Interviewer: The target is a putative pterin-4-alpha-carbinolamine dehydratase from Pseudomonadota, possibly one domain of it.
Target sequence: MIHKLTSEERATQIAALHGWQAATGRDAIQRQFKFADFNEAFGFMTRVAIKAQEMDHHPEWFNVYDKVEITLSTHEANGVTERDIRLAAFIDSITA
Starting binder sequence: SLKMRVERGNYTILVEQDPEDLEMFNVEIVNEKTGEVEYLYVDLDELSRAIGSLPGRETRMKIL

Here is the predicted structure of the unmutated complex.
């Protein structure tokens, strides 16, 4: 059973992450990234995609030029779960 | 092994990681405006350059 974090649990988990914040108007966490160029941004997204497929848990994301925006939420829980936190932590681990 | 659809400008790109060589990708690039199709077998750096060379501002990626 996928458990949605309470607002307090979510705030605690966000504080333990790097650069993630609560998304405006929904139960989700979000982070923006800037890279040296598109090649670096796309490579980053692809490495995240590989991990997301392994977890069977997919981000909402897009790229514009050298920038990436990632939003994490669990649709079946209608909010942030431990799966979103785990993927965010992985993303932190591969981000300088 | 990764399978994903990438969208940029008028292009749809199907990317599939080679299960026998995880550093390599089979790539199908469709120009939705003309119907032209290009096939590539490339590594991540080559893939990034190929997609980055396509006209467009935004790139969207959906894991399949």
């Amino acid at each position: 059973m996928i458990h949605k974090l309470t607002s307090e649990e979510r705030a605690t988990q966000i504080a333990a992450l790097h650069g993630w914040q609560a998304a405006t108007g929904r139960d989700a966490i979000q982070r923006q990234f800037k890279f040296a160029d598109f090649n670096e941004a796309f490579g980053f997204m692809t490495r995240v995609a590989i991990k997301a497929q392994e977890m069977d848990h997919h981000p909402e994301w897009f790229n514009v030029y050298d920038k990436v925006e990632i939003t994490l939420s669990t649709h079946e829980a209608n909010g942030v779960t431990e799966r979103d936190i785990r993927l965010a932590a992985f993303i932190d681990s591969i981000t300088a | 092994s990764l399978k994903m659809r990438v969208e940029r400008g008028n292009y749809t790109i199907l990317v599939e990681q080679d299960p026998e060589d995880l550093e390599m990708f089979n790539v199908e690039i469709v120009n939705e405006k003309t119907g032209e199709v290009e096939y590539l077998y490339v590594d991540l750096d080559e893939l990034s350059r190929a997609i980055g060379s396509l006209p467009g501002r935004e790139t969207r990626m959906k894991i399949l």
Nothing here was measured in a lab: the structures are computed, and each mutation's effect is called from a structure prediction model's own score for the interface. Trial 1 is p.Ser48Tyr+p.Met61Ser. What do those binder residues do beforehand?

Designer: Ser48, on the helix, sits against target Asn39 and Phe42. Met61, on the last strand, covers target Phe42, Met45 and Trp61, and its backbone hydrogen-bonds to Trp61. The pair is strongly disfavored by the calculation, so the baseline stays. The model no longer settles on a placement, leaving no contacts to interpret. Swapping a large nonpolar side chain for small, polar serine may contribute, but the mutations aren't separated.

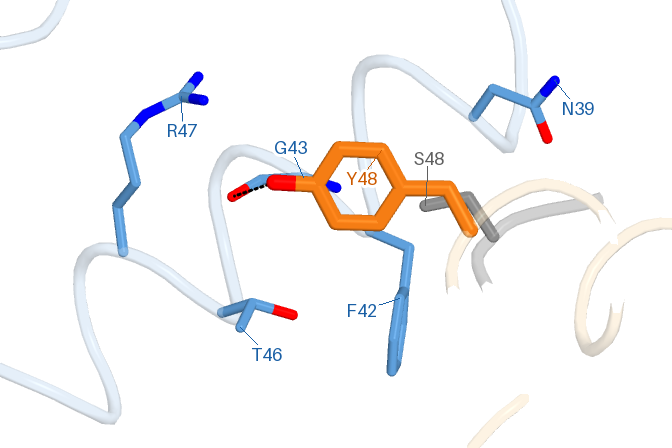
Binder p.Ser48Tyr, old side chain gray and new one orange, near target Asn39, Phe42 and Thr46 in blue. Each close-up shows one of several predicted models, with close polar atoms joined by dashes; the description keeps to bonds found in a majority of the models.

Interviewer: Trial 2 is p.Gln17Trp+p.Arg60Ile. Does either residue matter at the start?

Designer: Gln17, on the second strand, only grazes target Ile50, while Arg60, on the last strand, lies against target Phe62. Together the mutations are predicted to impair binding, and the baseline is kept. Trp17 does settle on Ile50, and binder Phe25 gains Thr46. But Ile60 has no steady contact, and Leu2 loses its backbone hydrogen bond to Gln53. Perhaps the added aromatic contact doesn't repay those losses.

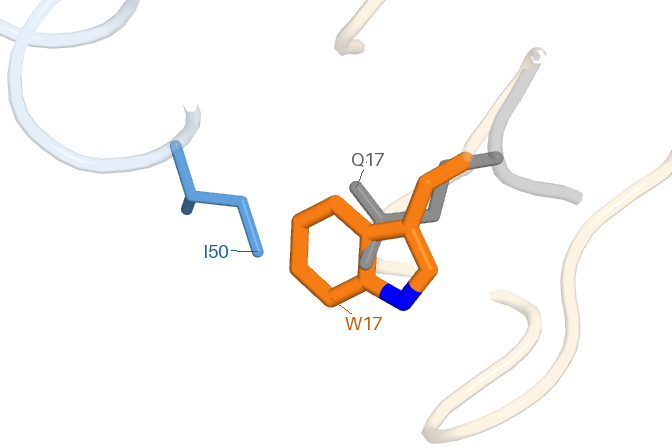
Binder p.Gln17Trp beside target Ile50.

Interviewer: In trial 3, p.Glu58Gln+p.Ile63Thr, both changes are on the last strand. What is there to lose?

Designer: Glu58 rests on target Val64; Ile63 nestles among target Ala49, Gln53 and His58. The calculation disfavors the combination, so the baseline is unchanged. Gln58 still meets Val64. Thr63 keeps Ala49 and hydrogen-bonds to His58, but no longer packs against Gln53. A likely reason is that threonine offers less nonpolar surface than isoleucine, which one hydrogen bond may not offset.

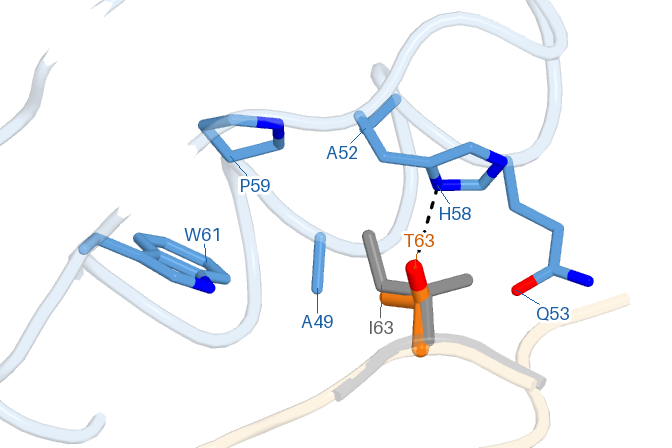
Binder p.Ile63Thr near target Ala49, Gln53 and His58.

Interviewer: Trial 4 puts two aromatics near the start of the chain: p.Ser1Tyr+p.Lys3Trp. What do they replace?

Designer: Ser1 and Lys3 each make only slight contact with target Gln53. The double mutant is predicted to bind much more weakly, and the baseline stands. Neither aromatic finds anything beyond that same slight contact, and neighboring Leu2 loses its backbone hydrogen bond to Gln53. That loss may matter, but the contacts don't account for so large a drop.

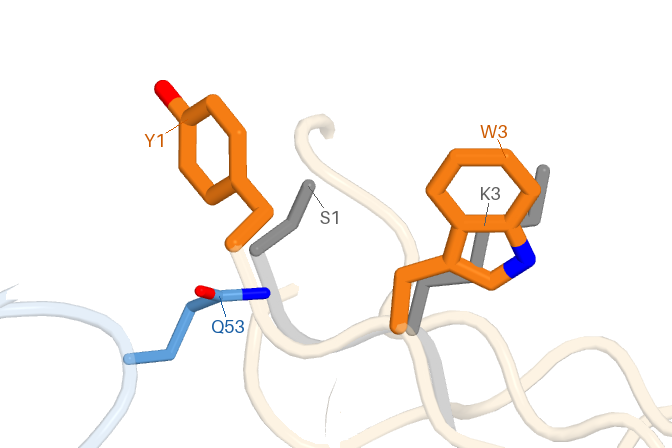
Binder p.Ser1Tyr and p.Lys3Trp near target Gln53.

Interviewer: Trial 5 is p.Leu44Thr+p.Glu58Val. What does the helix residue hold?

Designer: Leu44 covers target Phe42, Gly43 and Thr46, while Glu58 again sits on Val64. This pair is predicted to bind more weakly than the baseline, which is retained. Thr44 has no steady contact, Val58 only skims Asn63 and Val64, and Ile63 loses Gln53. Losing nonpolar cover at 44 is a plausible cause, though Val58 could share the blame.

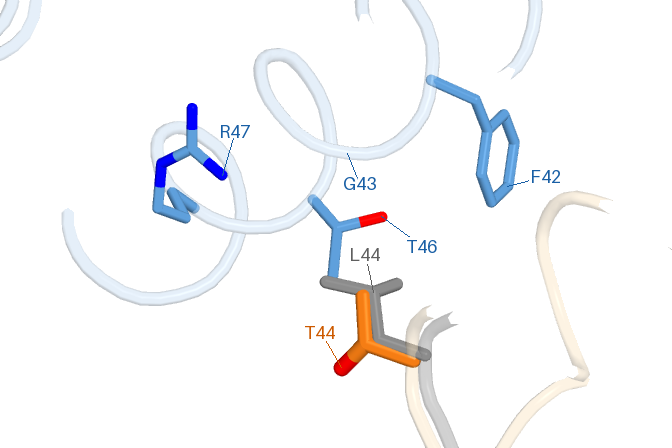
Binder p.Leu44Thr near target Phe42, Gly43 and Thr46.

Interviewer: Trial 6, p.Gln17His+p.Met61Asp, returns to two earlier positions. Remind me of their roles?

Designer: Gln17 grazes Ile50, and Met61 covers Phe42, Met45 and Trp61. The calculation disfavors this pair by a wide margin; the baseline holds. Again no reliable placement emerges. My inference is that a negative charge suits this nonpolar patch poorly, although His17 came along with it.

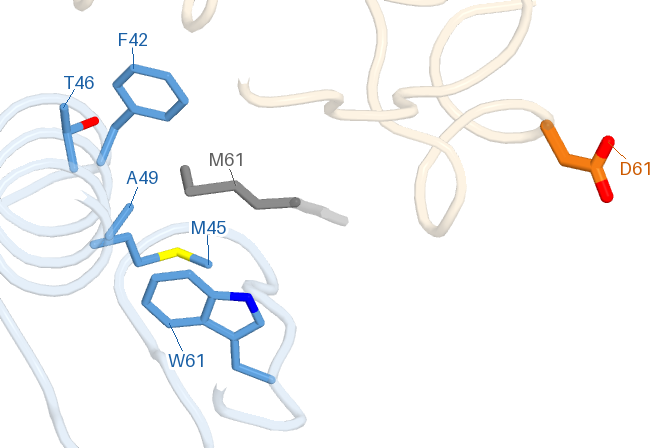
Binder p.Met61Asp, laid onto the earlier design's pose, near target Phe42, Met45 and Trp61.

Interviewer: Trial 7 is p.Arg49Ser+p.Met61Leu, so position 61 now receives another nonpolar residue. And Arg49?

Designer: Arg49, on the helix, merely brushes target Asn39. Met61 has the contacts already described. The pair is predicted to improve binding, and both mutations enter the baseline. Ser49 now hydrogen-bonds to Asn39, and Leu61 keeps all of methionine's contacts, including the backbone bond to Trp61. Binder Met4 and Phe25 also reach Thr46. A small polar residue facing a polar one may help, but the gain can't be assigned to either mutation.

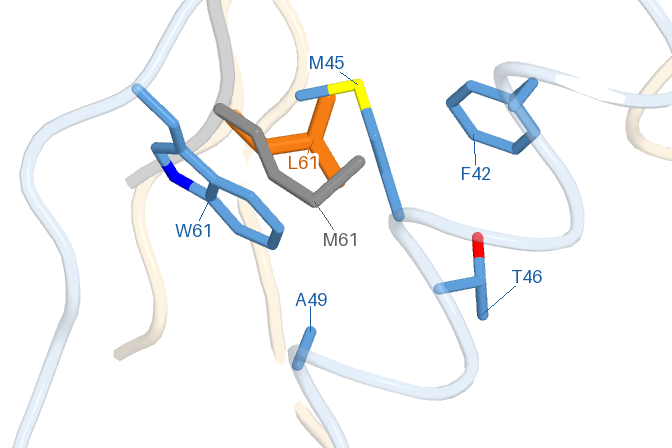
Binder p.Met61Leu near target Phe42, Met45 and Trp61.

Interviewer: Trial 8 has three: p.Arg8Ala+p.Arg57Pro+p.Glu58Asn. What do they touch?

Designer: Arg8, on the first strand, lies on target Phe38. Arg57, in a loop, pairs backbone to backbone with target Tyr65 and also packs on it. Glu58 lightly touches Asn63 and Val64. The triple mutant is predicted to bind far more weakly, so the baseline stays put. The binder's placement becomes unreliable. Proline lacks the backbone hydrogen that others can donate, which may disrupt the pairing at 57, but three mutations are tangled together.

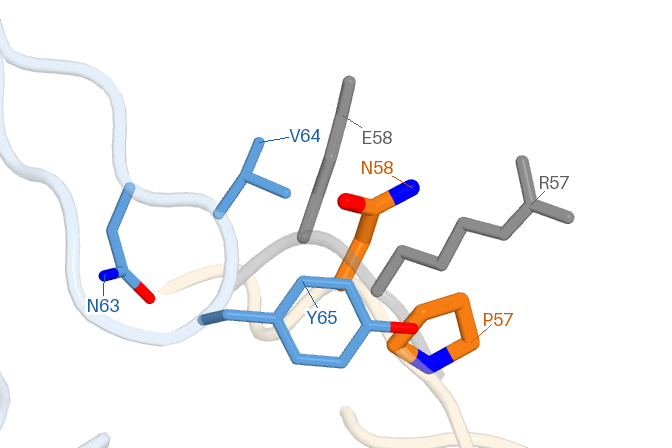
Binder p.Arg57Pro and p.Glu58Asn near target Asn63, Val64 and Tyr65.

Interviewer: Trial 9 is p.Val27Ala+p.Asp45Glu+p.Thr59Met. Are all three at the interface?

Designer: Only Thr59 is. It sits on the last strand, touching target Phe42 and Asn63, with a backbone pairing and a further hydrogen bond to Asn63. The calculation favors the set, and all three mutations join the baseline. Met59 keeps the backbone pairing, gives up the other hydrogen bond, and spreads over Phe38, Phe42, Met45 and Asn63. The longer nonpolar side chain probably suits this patch, though Ala27 and Glu45, which touch nothing steadily, could also contribute.

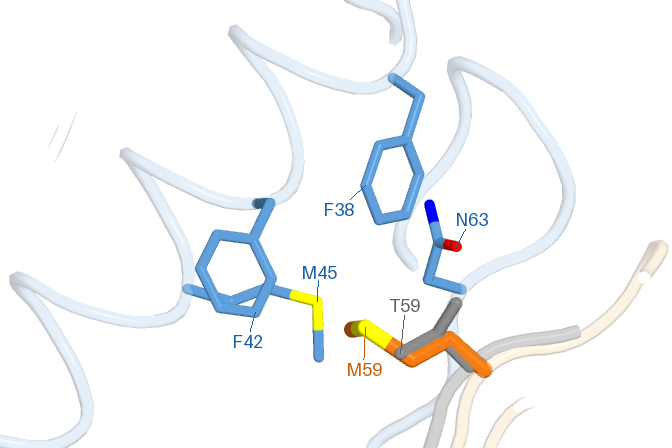
Binder p.Thr59Met near target Phe38, Phe42, Met45 and Asn63.

Interviewer: Trial 10 is p.Lys3Arg+p.Leu44Ser+p.Arg57Asn. What is at stake?

Designer: Lys3 grazes Gln53, Leu44 covers Phe42, Gly43 and Thr46, and Arg57 packs on Tyr65. The combination is predicted to impair binding severely, leaving the baseline as it was. Asn57 holds Tyr65 well, with hydrogen bonds as well as packing. Arg3 and Ser44, however, have no steady contact, and the hydrogen bond to Asn39 passes from Ser49 to Ser48. As with threonine, serine probably offers too little nonpolar surface at 44.

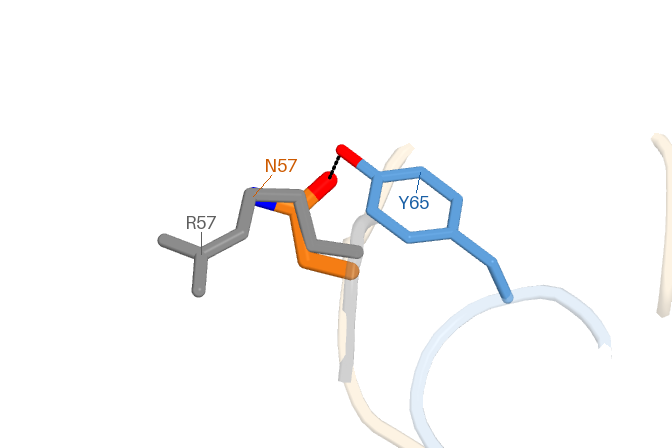
Binder p.Arg57Asn near target Tyr65.

Interviewer: Trial 11 is gentler in chemistry: p.Arg8Lys+p.Ile51Val. What do the originals do?

Designer: Arg8 rests on Phe38, and Ile51, on the helix, packs against Phe38 and Phe42. The pair is predicted to bind more tightly, and both mutations are carried forward. Lys8 and Val51 make the same contacts as their predecessors. Charge and nonpolar character are preserved, but the contacts don't explain the gain.

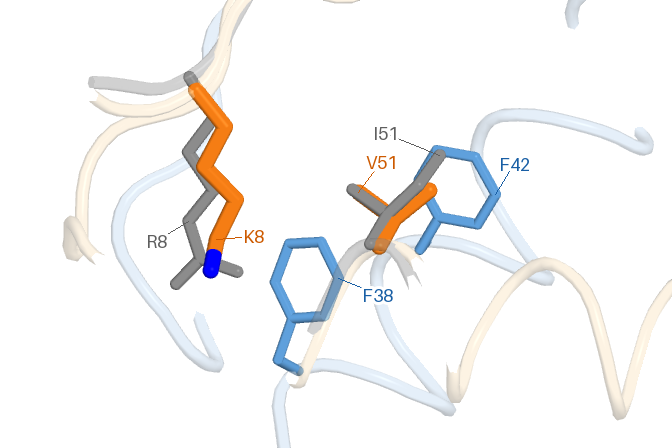
Binder p.Arg8Lys and p.Ile51Val near target Phe38 and Phe42.

Interviewer: Trial 12, p.Arg57Met+p.Ile63Leu, keeps position 63 nonpolar. What changes?

Designer: At the outset, Arg57 pairs with and packs on Tyr65, and Ile63 touches Ala49, Gln53 and His58. The calculation disfavors the change, and the baseline is retained. Met57 preserves its contacts. Leu63 trades Gln53 for Ala52, Leu2 loses its contacts with Gln53, and Leu44 loses Arg47. The different shape of leucine may be less suitable here, but Met57 also removes a charge.

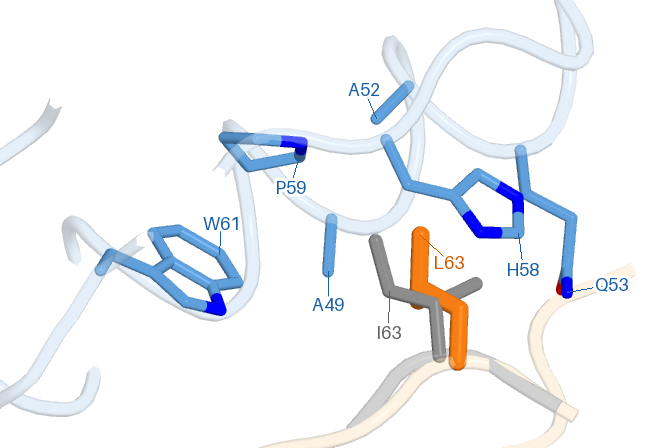
Binder p.Ile63Leu near target Ala49, Ala52, Gln53 and His58.

Interviewer: Trial 13 is p.Leu2Phe+p.Ser49Thr+p.Gly52Trp, adding bulk at each site. What is there before?

Designer: Leu2, in a loop, packs on Ala49, Ile50 and Gln53, with a backbone hydrogen bond to Gln53. Ser49 hydrogen-bonds to Asn39, and Gly52, on the helix, skims Phe38 and Asn39. The trio is predicted to bind much more weakly; the baseline remains. Phe2 keeps the packing but not the backbone bond, and Thr49 loses Asn39. Trp52 gains Phe38 and Tyr65, while Lys8 loses Phe38 and Arg57 its backbone pairing. The added bulk may push neighbors out of place.

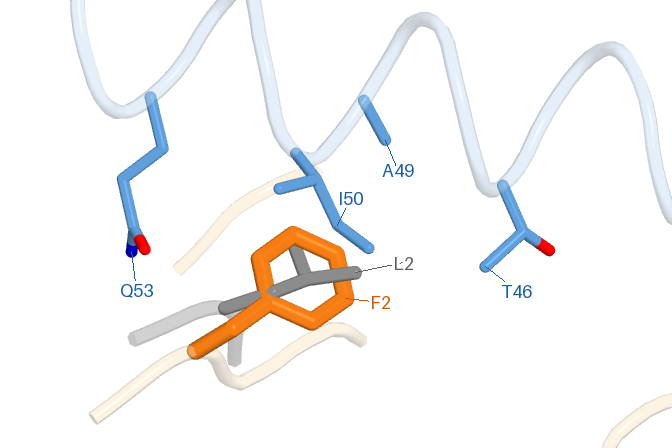
Binder p.Leu2Phe near target Ala49, Ile50 and Gln53.

Interviewer: Trial 14 is p.Val6Ile+p.Ile63Gln. Can a polar residue work at 63?

Designer: Val6, on the first strand, packs on Phe42, and Ile63 has its usual three partners. Binding is predicted to be greatly impaired, so the baseline doesn't move. Ile6 keeps Phe42. Gln63 hydrogen-bonds to Gln53 and to the backbone of Ala49, yet loses His58; Leu2 lets go of Gln53 and Met4 of Thr46. New hydrogen bonds apparently don't replace the nonpolar fit.

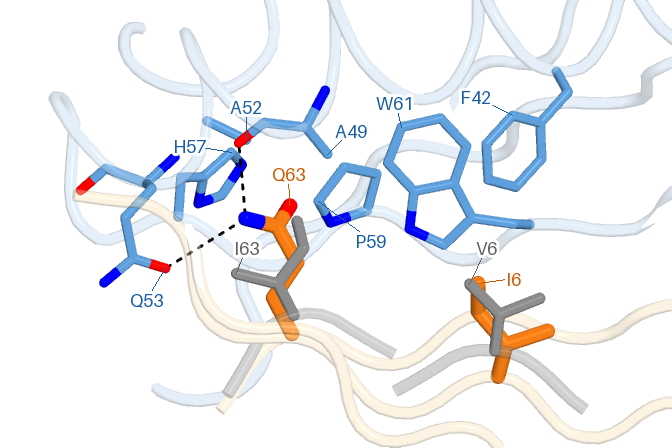
Binder p.Val6Ile and p.Ile63Gln near target Phe42, Ala49 and Gln53.

Interviewer: Trial 15 is p.Leu2Gln+p.Glu58His. What do these two contribute?

Designer: Leu2 has the packing and backbone bond from trial 13, and Glu58 lightly touches Asn63 and Val64. The calculation strongly disfavors the pair, and the baseline survives. Gln2 still meets Ile50 and Gln53 but loses Ala49 and the backbone bond, while His58 packs on Val64. A polar side chain is probably a poor match beside Ala49 and Ile50.

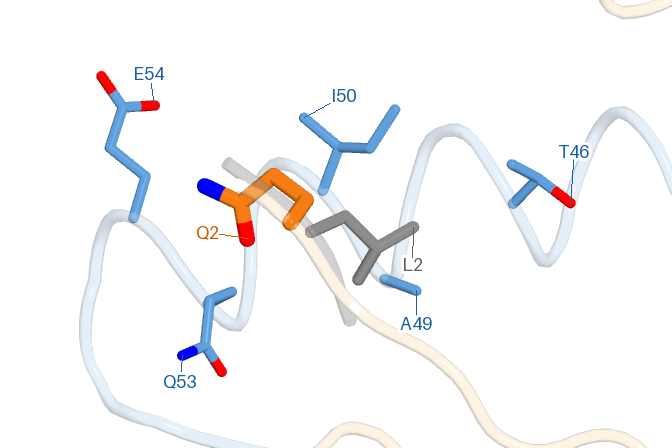
Binder p.Leu2Gln near target Ala49, Ile50 and Gln53.

Interviewer: Trial 16 is p.Phe25His+p.Met59Leu+p.Leu61Val. What do they hold?

Designer: Phe25, on the third strand, packs on Thr46. Met59 covers Phe38, Phe42, Met45 and Asn63, and Leu61 covers Met45 and Trp61. The set is predicted to bind far more weakly, and the baseline is unchanged. Leu59 and Val61 keep their predecessors' contacts, but His25 has none that is steady; Lys8 also loses Phe38. More polar histidine may suit 25 less well, though the trial can't isolate it.

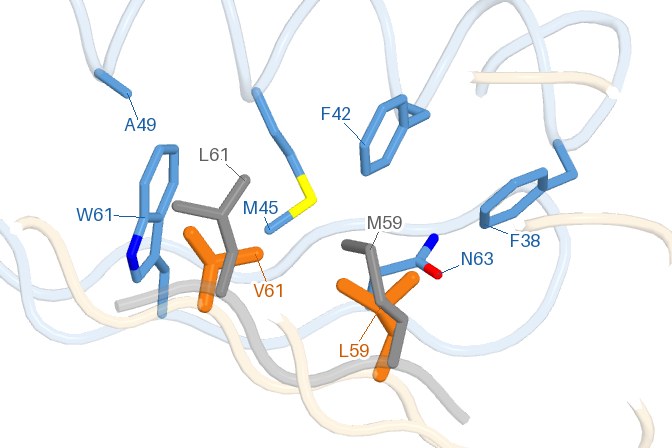
Binder p.Met59Leu and p.Leu61Val near target Phe38, Phe42, Met45 and Trp61.

Interviewer: Which design stands at the end?

Designer: The baseline from trial 11, predicted to bind far more tightly than the start.
Final binder sequence: SLKMRVEKGNYTILVEQDPEDLEMFNAEIVNEKTGEVEYLYVDLEELSSAVGSLPGREMRLKIL
It carries p.Arg8Lys, p.Val27Ala, p.Asp45Glu, p.Arg49Ser, p.Ile51Val, p.Thr59Met and p.Met61Leu.

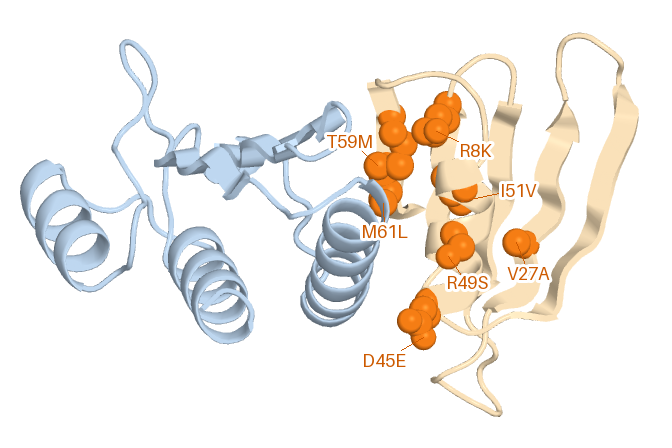
The whole final complex, with the target pale blue, the binder pale orange, and the side chains that differ from the start shown as orange spheres.

Interviewer: So what does this target want from a binder?

Designer: The predictions favor a nonpolar face against Phe38, Phe42, Met45 and Trp61. Binder positions 51, 59 and 61 carry much of it: valine, methionine and leucine serve there in the final design, while serine and aspartate at 61 appear only in heavily disfavored trials. Leucine at 44 looks worth keeping, since threonine and serine both lose its contacts.

Around Ala49, Ile50 and Gln53, the predictions favor leucine at 2 and isoleucine at 63. Every replacement tried at either position sits in a disfavored trial, even when hydrogen bonds are gained. At the edges, serine at 49 can meet Asn39, and 57 should preserve its backbone pairing with Tyr65, so proline is a risk.

Avoid charge or small polar residues in the nonpolar patch, and don't assume that extra bulk or one new contact helps. Because every trial combines mutations, these are leanings, not proven single effects.